Interviewer: The target is a thioesterase domain-containing protein from Sordariomycetes.

Target sequence: MLNYPSSPQHPSHSSSHSKHPTNPTQDWMATILPHLTIISHSADPPHPRIVFRFTVQPFHCNGLGNLHGGCAATVFDLCTSLPLGLVSCPGFWQFMGVSRTLSVTYLRPVPTGSTVDVECELLQVGRRLCTARGVMRLVAGEGAREGEEGNDGPVLAICEHGKVNTDPAAEKL

Starting binder: QEEQFAKLLLILLKLFAEMIKSGGMSEEEIKKFLEGLKSNVKGSEFSEKSKKKIKSSAEKVFGKENVKKYYDN

Co-folded model of the target and the binder:
């Protein structure tokens, strides 16, 4: 299961844009989950994979009407963690670990109303460390790659997510 | 194979249970999630046991009335 930070937000902000949550990770999570669906999955080695589809709402966006970078990072944090759920069990990433690193590269703006796919896969899952990758693509119903399986749309952002196993047995390594 | 995906859907439902405790969900958000869940279950070849677990978990998280409205049909 994802590790939720429980830090209270101290600063109050004096202006209101599109909503910036007081606890960004938890508050974005609540606005993201209802707009996610799973469109494909595979637990098959070597790279367990899930593709999520996400519909960007106005409350996910910054004042310019594009997906907020913090929201996008939270989408990646959640989505790239969930493939562990396809392979976890007692004795193997039972509690799905905690994030050590999350790196997001923003390549193109994502306007309100966009539908995107977040292609997530585990690149390596060891006993202690896991590396996952996410690629956010525009849903390409209108793209040059019509007729291909999967989403051929432009890449909007990419993510690399490093996790550390928190199972008691992993601590002894 | 499909049993592992059913487990993932149950993990998502547990995540929603935690989210409702901390912030709640609108009926529109519940509707969207349950319709997506229905689509995932319908598109998969889950055992009847797994289907019952998923529905029961959804009822615990969202209430029987919402499941009747947006998941059962």
């Amino acid at each position: 299961m994802l590790n939720y930070p429980s830090s209270p937000q101290h600063p109050s902000h004096s202006s209101s844009h599109s909503k910036h949550p007081t606890n960004p990770t938890q508050d974005w999570m609540a606005t993201i989950l209802p707009h996610l669906t799973i469109i494909s999955h595979s637990a098959d080695p070597p790279h367990p994979r899930i593709v999520f589809r996400f519909t960007v709402q106005p409350f996910h966006c910054n004042g310019l009407g594009n997906l907020h970078g913090g929201c996008a990072a939270t989408v990646f944090d959640l989505c790239t963690s969930l493939p562990l759920g396809l392979v976890s069990c007692p004795g193997f990433w039972q509690f799905m670990g905690v994030s050590r690193t999350l790196s997001v590269t923003y390549l193109r703006p994502v306007p309100t109303g966009s539908t995107v796919d977040v292609e997530c896969e585990l690149l390596q899952v060891g006993r202690r460390l896991c590396t996952a990758r996410g690629v956010m693509r525009l849903v390409a119903g209108e793209g040059a790659r019509e007729g291909e399986e999967g989403n051929d749309g432009p890449v909007l952002a990419i993510c690399e997510h490093g996790k550390v196993n928190t199972d008691p047995a992993a601590e002894k390594l | 194979q499909e049993e592992q995906f059913a487990k993932l859907l149950l993990i998502l439902l547990k995540l929603f249970a935690e989210m409702i405790k901390s912030g709640g969900m609108s009926e529109e958000e519940i509707k969207k999630f349950l319709e997506g869940l229905k689509s995932n279950v319908k598109g998969s070849e889950f055992s009847e046991k797994s289907k019952k677990k998923i529905k029961s978990s959804a009822e615990k998280v969202f209430g029987k009335e919402n499941v009747k409205k947006y998941y059962d049909n």

Designer: Every structure and binding effect described here is computed, not measured.

Interviewer: The first round makes I11A in the binder's first helix, where Ile11 has no lasting target contact. Is it beneficial, detrimental or neutral?

Designer: Strongly detrimental, by prediction. The variant cannot be placed reliably on the target, which the starting contacts don't explain. The starting binder remains the template, meaning the best design so far.

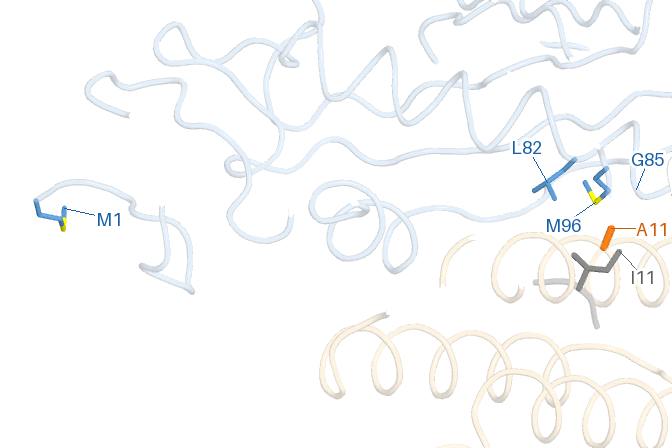
I11A near target Leu82, Gly85 and Met96, with the old side chain gray, the new one orange and target residues blue. Each close-up shows one of several predicted models, with close polar atoms joined by dashes; only those that persist from model to model count as bonds in the text.

Interviewer: Binder Gly23, further along that helix, also lacks a steady contact. Does G23H disrupt association?

Designer: No, predicted association improves, and G23H joins the template. His23 hydrogen-bonds to target Asp27 and rests against it and Ala30, while binder Met19 gains target Met29. A side chain here probably reaches surface that glycine cannot.

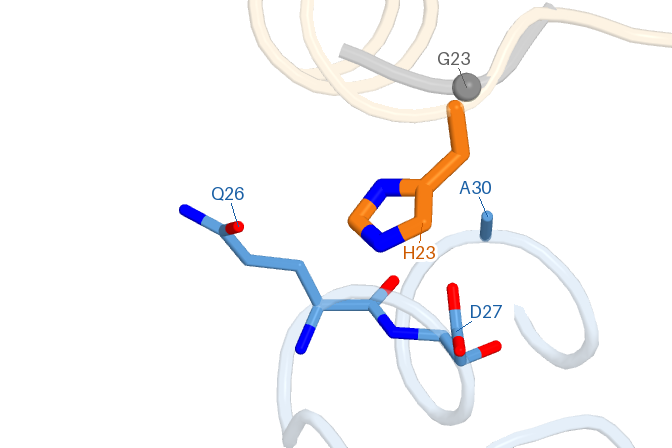
G23H beside target Gln26, Asp27 and Ala30.

Interviewer: Leu15, in the binder's first helix, grazes target Leu33, Leu78 and Leu82. Does L15G bind more or less avidly than the template?

Designer: Far less avidly, as modelled. Gly15 holds no contact, and binder Leu8 loses target Ile50, although binder Phe5 gains target Leu86. Glycine likely uncovers hydrophobic surface and loosens the helix.

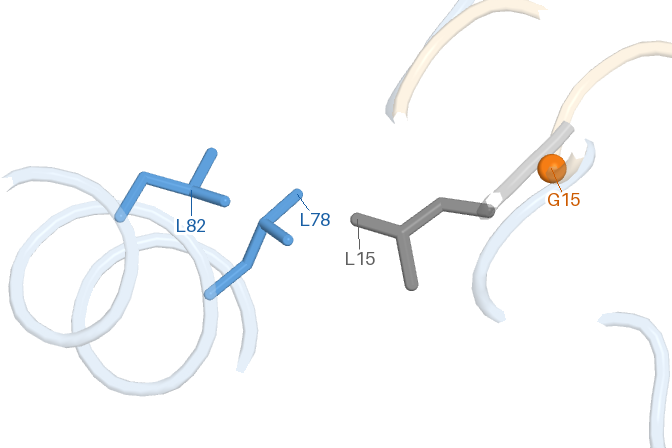
L15G with target Leu78 and Leu82.

Interviewer: Glu29, in the binder's second helix, leans on target Pro34. Does binding survive E29K intact?

Designer: No, it is predicted to weaken sharply, and no reliable placement emerges. Reversing the charge may matter, but a contact with uncharged proline doesn't show why.

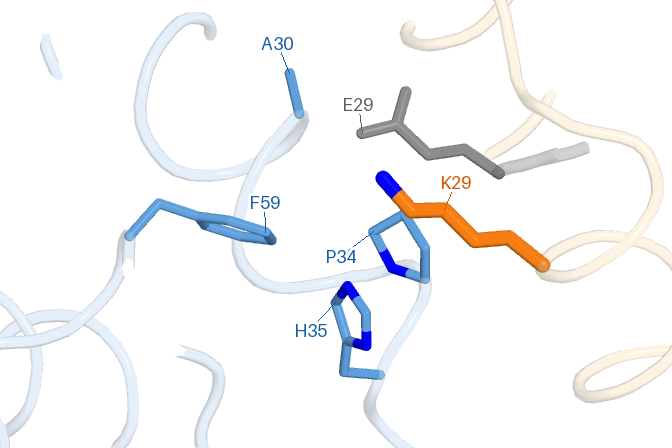
E29K near target Ala30, Pro34 and His35.

Interviewer: On the same helix, Asn40 hydrogen-bonds to the backbone of target Ile38. Estimate whether N40M improves, impairs or maintains binding.

Designer: The prediction is severe impairment. Met40 only brushes target Ile38, and its side chain cannot replace the amide's hydrogen bond, which is the likely cost.

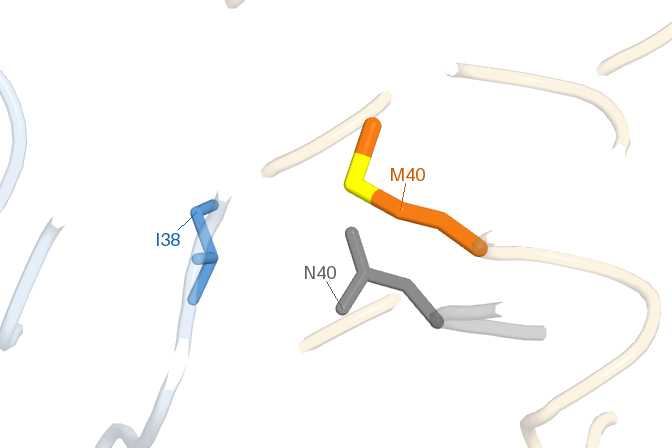
N40M beside target Ile38.

Interviewer: Leu8, in the binder's first helix, sits against target Ile50, Leu82 and Leu86. Would you label L8V beneficial, detrimental or neutral?

Designer: Highly beneficial in the prediction, so L8V enters the template. Val8 keeps target Ile50 and Leu86 and trades Leu82 for Gly85. Binder Glu2 now hydrogen-bonds to target His41, binder Gln4 to the backbone of target Ser88, and binder Phe5 reaches target Leu86. Binder Met19 and His23 stop packing against target Met29 and Asp27, respectively. The shorter side chain may let the start of the helix settle closer.

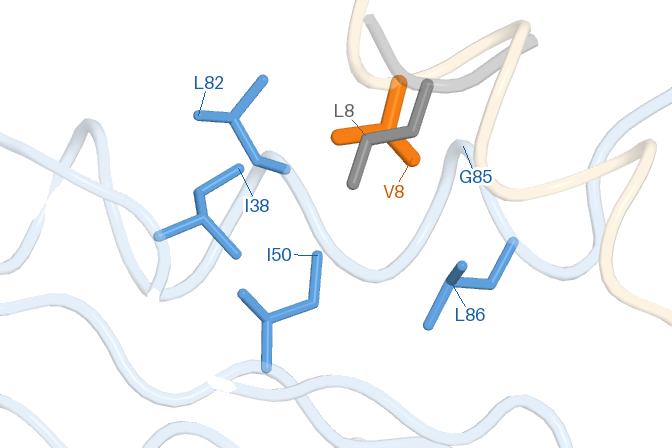
L8V among target Ile50, Leu82, Gly85 and Leu86.

Interviewer: Nearby, binder Phe5 lies against target Ile38, His41 and Leu86. Does F5Y disrupt association?

Designer: Yes, modelled association suffers badly. Tyr5 keeps target Ile38 and His41 but loses Leu86, and the hydrogen bonds from binder Glu2 and Gln4 disappear. The added hydroxyl probably fits poorly in this largely nonpolar patch.

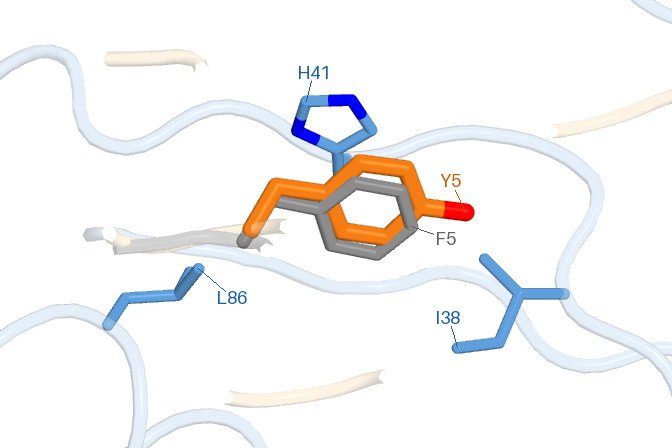
F5Y with target Ile38, His41 and Leu86.

Interviewer: Binder Asn40 still bonds to the backbone of target Ile38. Is N40G more or less avid than the template?

Designer: Much less avid, by prediction. Gly40 makes no steady contact, and binder Gln4 and Lys7 each lose a hydrogen bond to target Ser88. Since both methionine and glycine fare poorly, the amide seems to be what counts.

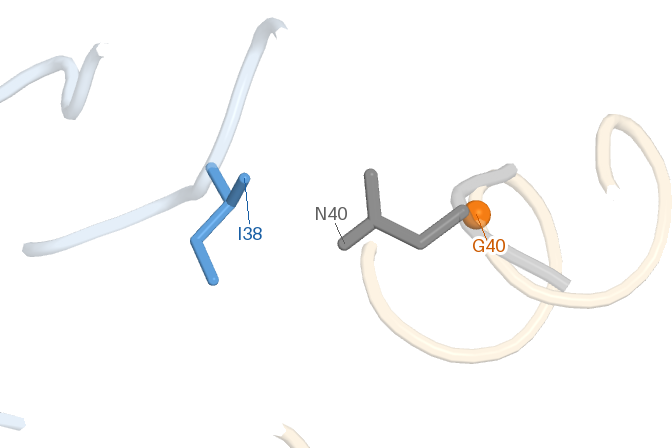
N40G beside target Ile38.

Interviewer: Lys7, in the binder's first helix, hydrogen-bonds to the backbone and side chain of target Ser88. Does binding survive K7A?

Designer: Computed binding weakens greatly. Ala7 has no lasting contact, the binder shifts, and its Gln4 also lets go of target Ser88. Lysine's long reach and polar tip probably tether this target loop.

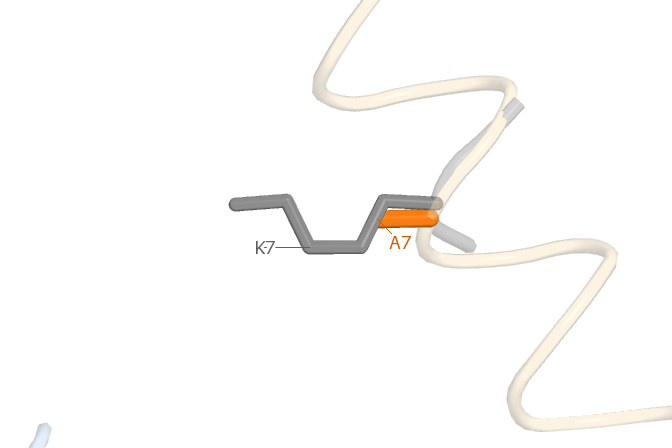
K7A, with the old binder laid onto the new pose.

Interviewer: The next round combines M19I, H23L and E29K. Binder Met19 touches target Ala30 and Pro34, while binder His23 shares the alanine and Glu29 the proline. What is your estimate?

Designer: Binding is expected to be heavily impaired. Ile19 meets target Met29 and Ala30, Leu23 only skims target Gln26, Asp27 and Ala30, and Lys29 keeps target Pro34. Binder Met25 loses that proline, while binder Lys7, Val8 and Lys32 gain contacts. E29K is suspect from its earlier showing, but this round cannot apportion blame.

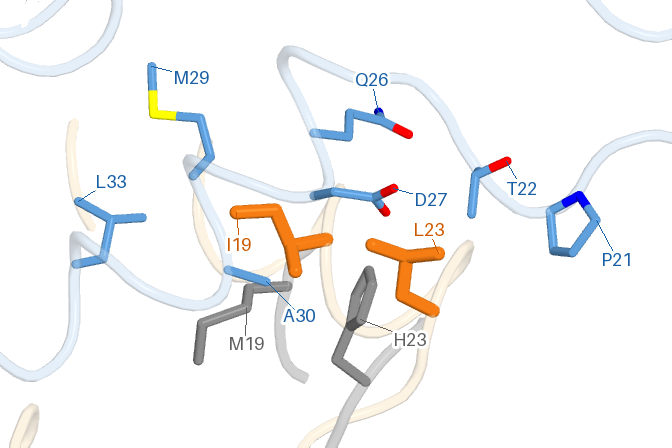
M19I and H23L near target Gln26, Asp27, Met29 and Ala30.

Interviewer: Now take S22K in the first helix with F33E and G36K in the second. None of the old residues holds a target contact. Beneficial, detrimental or neutral?

Designer: Predicted to be beneficial, and all three join the template. Lys36 hydrogen-bonds to the backbone of target Pro34 and Leu36 and lies against Thr37. Glu33 grazes target Leu33 and Pro34, and Lys22 has no steady partner. The binder shifts: its Lys7 gains target Gly85 but drops the bond to Ser88's side chain, and its Glu2 and Met25 lose target His41 and Pro34, respectively. Lysine suits exposed backbone carbonyls, so Lys36 may contribute, though no edit is isolated.

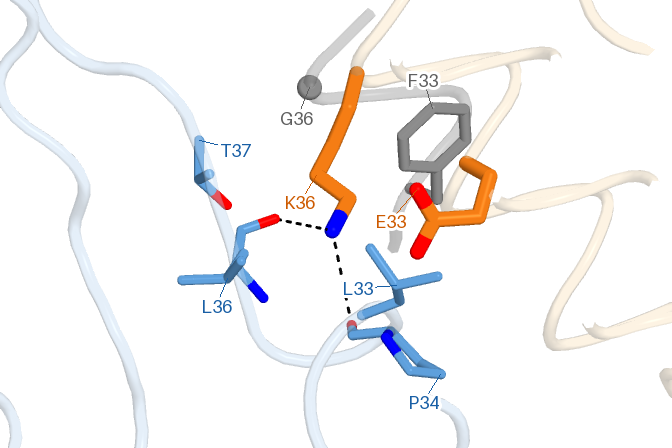
G36K and F33E with target Leu33, Pro34, Leu36 and Thr37.

Interviewer: Binder His23 now rests on target His17 and Ala30. Does H23N disrupt association?

Designer: No, predicted association is about the same, and the template keeps histidine. Asn23 retains only target Ala30, suggesting that the ring and its contact with target His17 are dispensable.

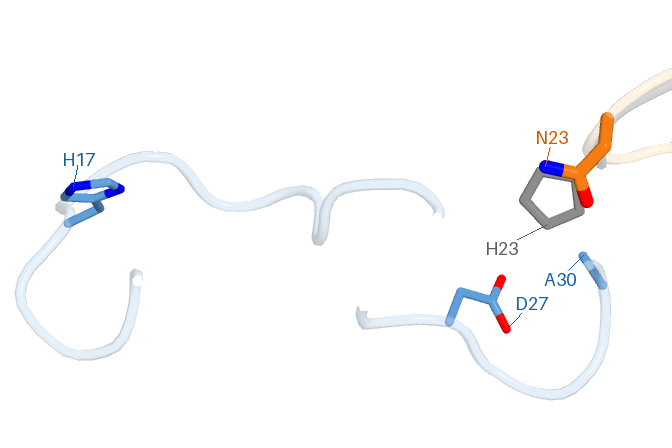
H23N near target His17, Asp27 and Ala30.

Interviewer: Leu9, in the binder's first helix, just brushes target Ile38. Does L9F bind more or less avidly?

Designer: Far less avidly, as computed. Phe9 finds no stable contact, the binder moves, and its Met19 loses target Leu33. The bulky ring may disturb how the helix sits.

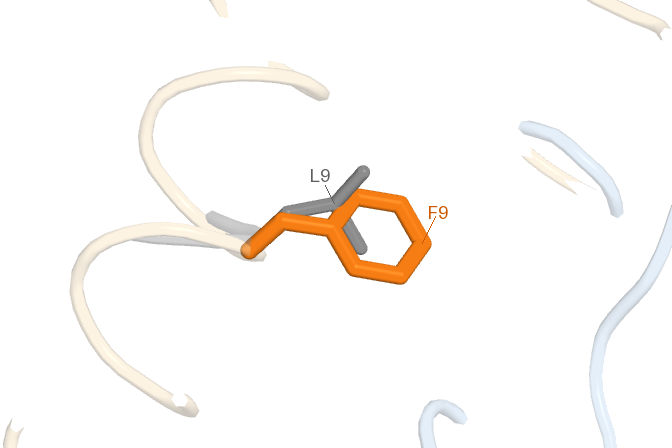
L9F, with the old binder laid onto the new pose.

Interviewer: L9V puts a smaller residue in place of that same leucine by target Ile38. Does binding survive intact?

Designer: No, it is predicted to weaken, though less than with phenylalanine. Val9 loses the light touch on target Ile38. Leucine's particular shape seems to matter, perhaps for packing within the binder too.

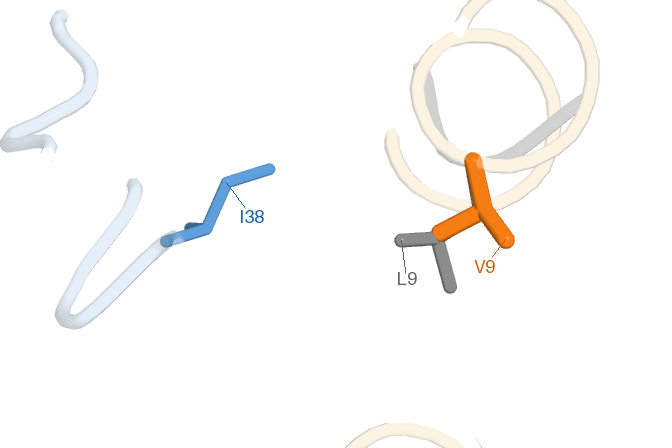
L9V beside target Ile38.

Interviewer: Gln4, early in the binder's first helix, lies against target Leu86. Would Q4L improve, impair or maintain binding?

Designer: It is expected to impair it greatly. Leu4 still meets target Leu86, and binder Glu2 even regains its bond to target His41, so the contacts don't explain the loss.

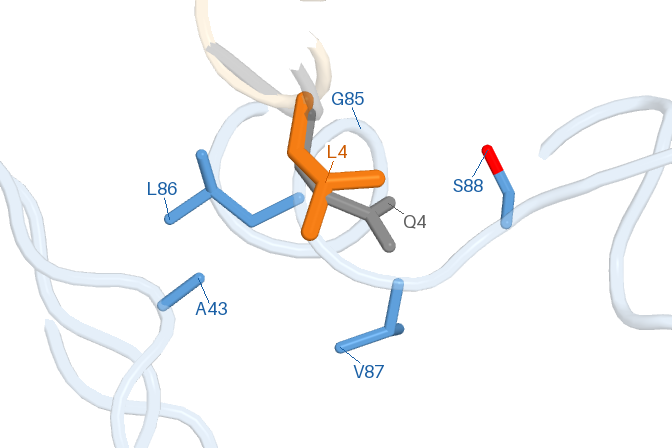
Q4L near target Ala43, Leu86 and Ser88.

Interviewer: Consider V8L, M19F and E33F together. Binder Val8 contacts target Ile50, Gly85 and Leu86. Binder Met19 contacts target Ala30, Leu33 and Pro34, and binder Glu33 skims the latter two. Which label fits?

Designer: Detrimental, by prediction. The binder docks differently, with Leu8 on target Leu82 and Met96, Phe19 on target Ile38, Ile39 and His41, and Phe33 just reaching target Gly85. Three larger side chains may not fit the earlier arrangement, but their effects can't be separated.

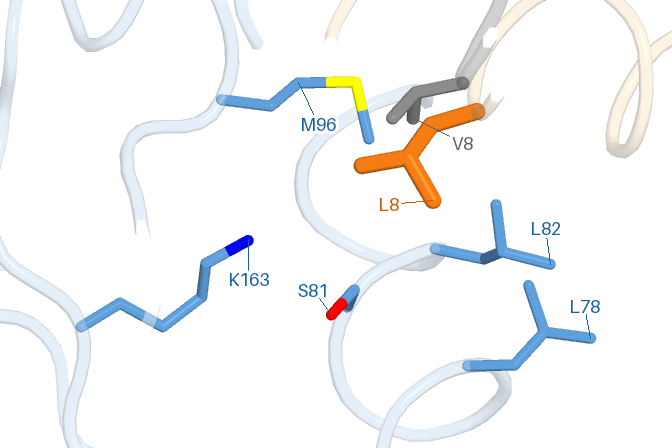
V8L near target Leu78, Leu82 and Met96, with the old binder laid onto the new pose.

Interviewer: Binder Lys7 contacts target Gly85 and Ser88, bonding to the serine's backbone. Binder Leu12 sits on target Leu82, and binder Glu33 grazes target Leu33 and Pro34. Do K7M, L12P and E33D together disrupt association?

Designer: Yes, severely, according to the prediction, which yields no dependable placement. Methionine cannot make lysine's hydrogen bond, and proline may break the first helix, but no single edit can be blamed.

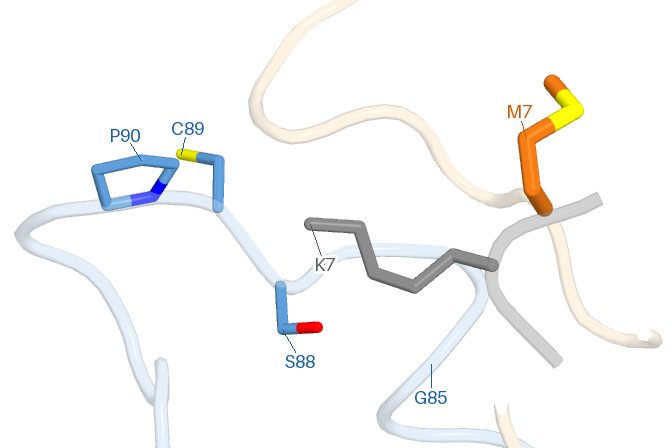
K7M near target Gly85, Ser88, Cys89 and Pro90, with the variant laid onto the earlier design's pose.

Interviewer: Which design is best overall?

Designer: The one carrying L8V, S22K, G23H, F33E and G36K. It is predicted to bind far better than the start, with a confidently modelled interface.

Its sequence: QEEQFAKVLLILLKLFAEMIKKHGMSEEEIKKELEKLKSNVKGSEFSEKSKKKIKSSAEKVFGKENVKKYYDN

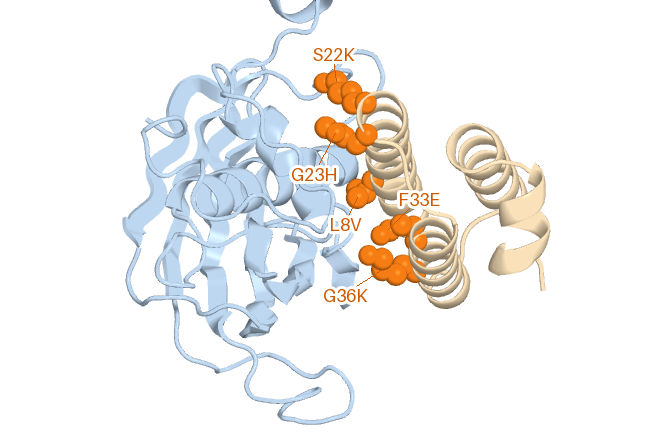
The final complex, with the target pale blue, the binder pale orange and side chains that differ from the start as orange spheres.

Interviewer: What does this target want from a binder?

Designer: The predictions favor a helix with a closely fitted hydrophobic face. Binder Phe5 lays a nonpolar ring on target Ile38, His41 and Leu86, and the binder's compact Val8 fits target Ile50, Gly85 and Leu86. Binder Ile11 and Leu12 cover target Leu82, while binder Leu15, Phe16 and Met19 gather around target Leu33.

Around that face, they favor polar side chains that reach the target's backbone: binder Lys7 to target Ser88 and, possibly, binder Lys36 to target Pro34 and Leu36. Histidine or asparagine serves at binder position 23. Binder Gln4, Leu9, Glu29 and Asn40 are best kept, although the last three show no firm contact in the final complex.

They disfavor trimming binder positions 7, 11, 15 or 40 to tiny residues, adding a hydroxyl at 5, resizing 9, making 4 or 40 hydrophobic, and reversing the charge at 29.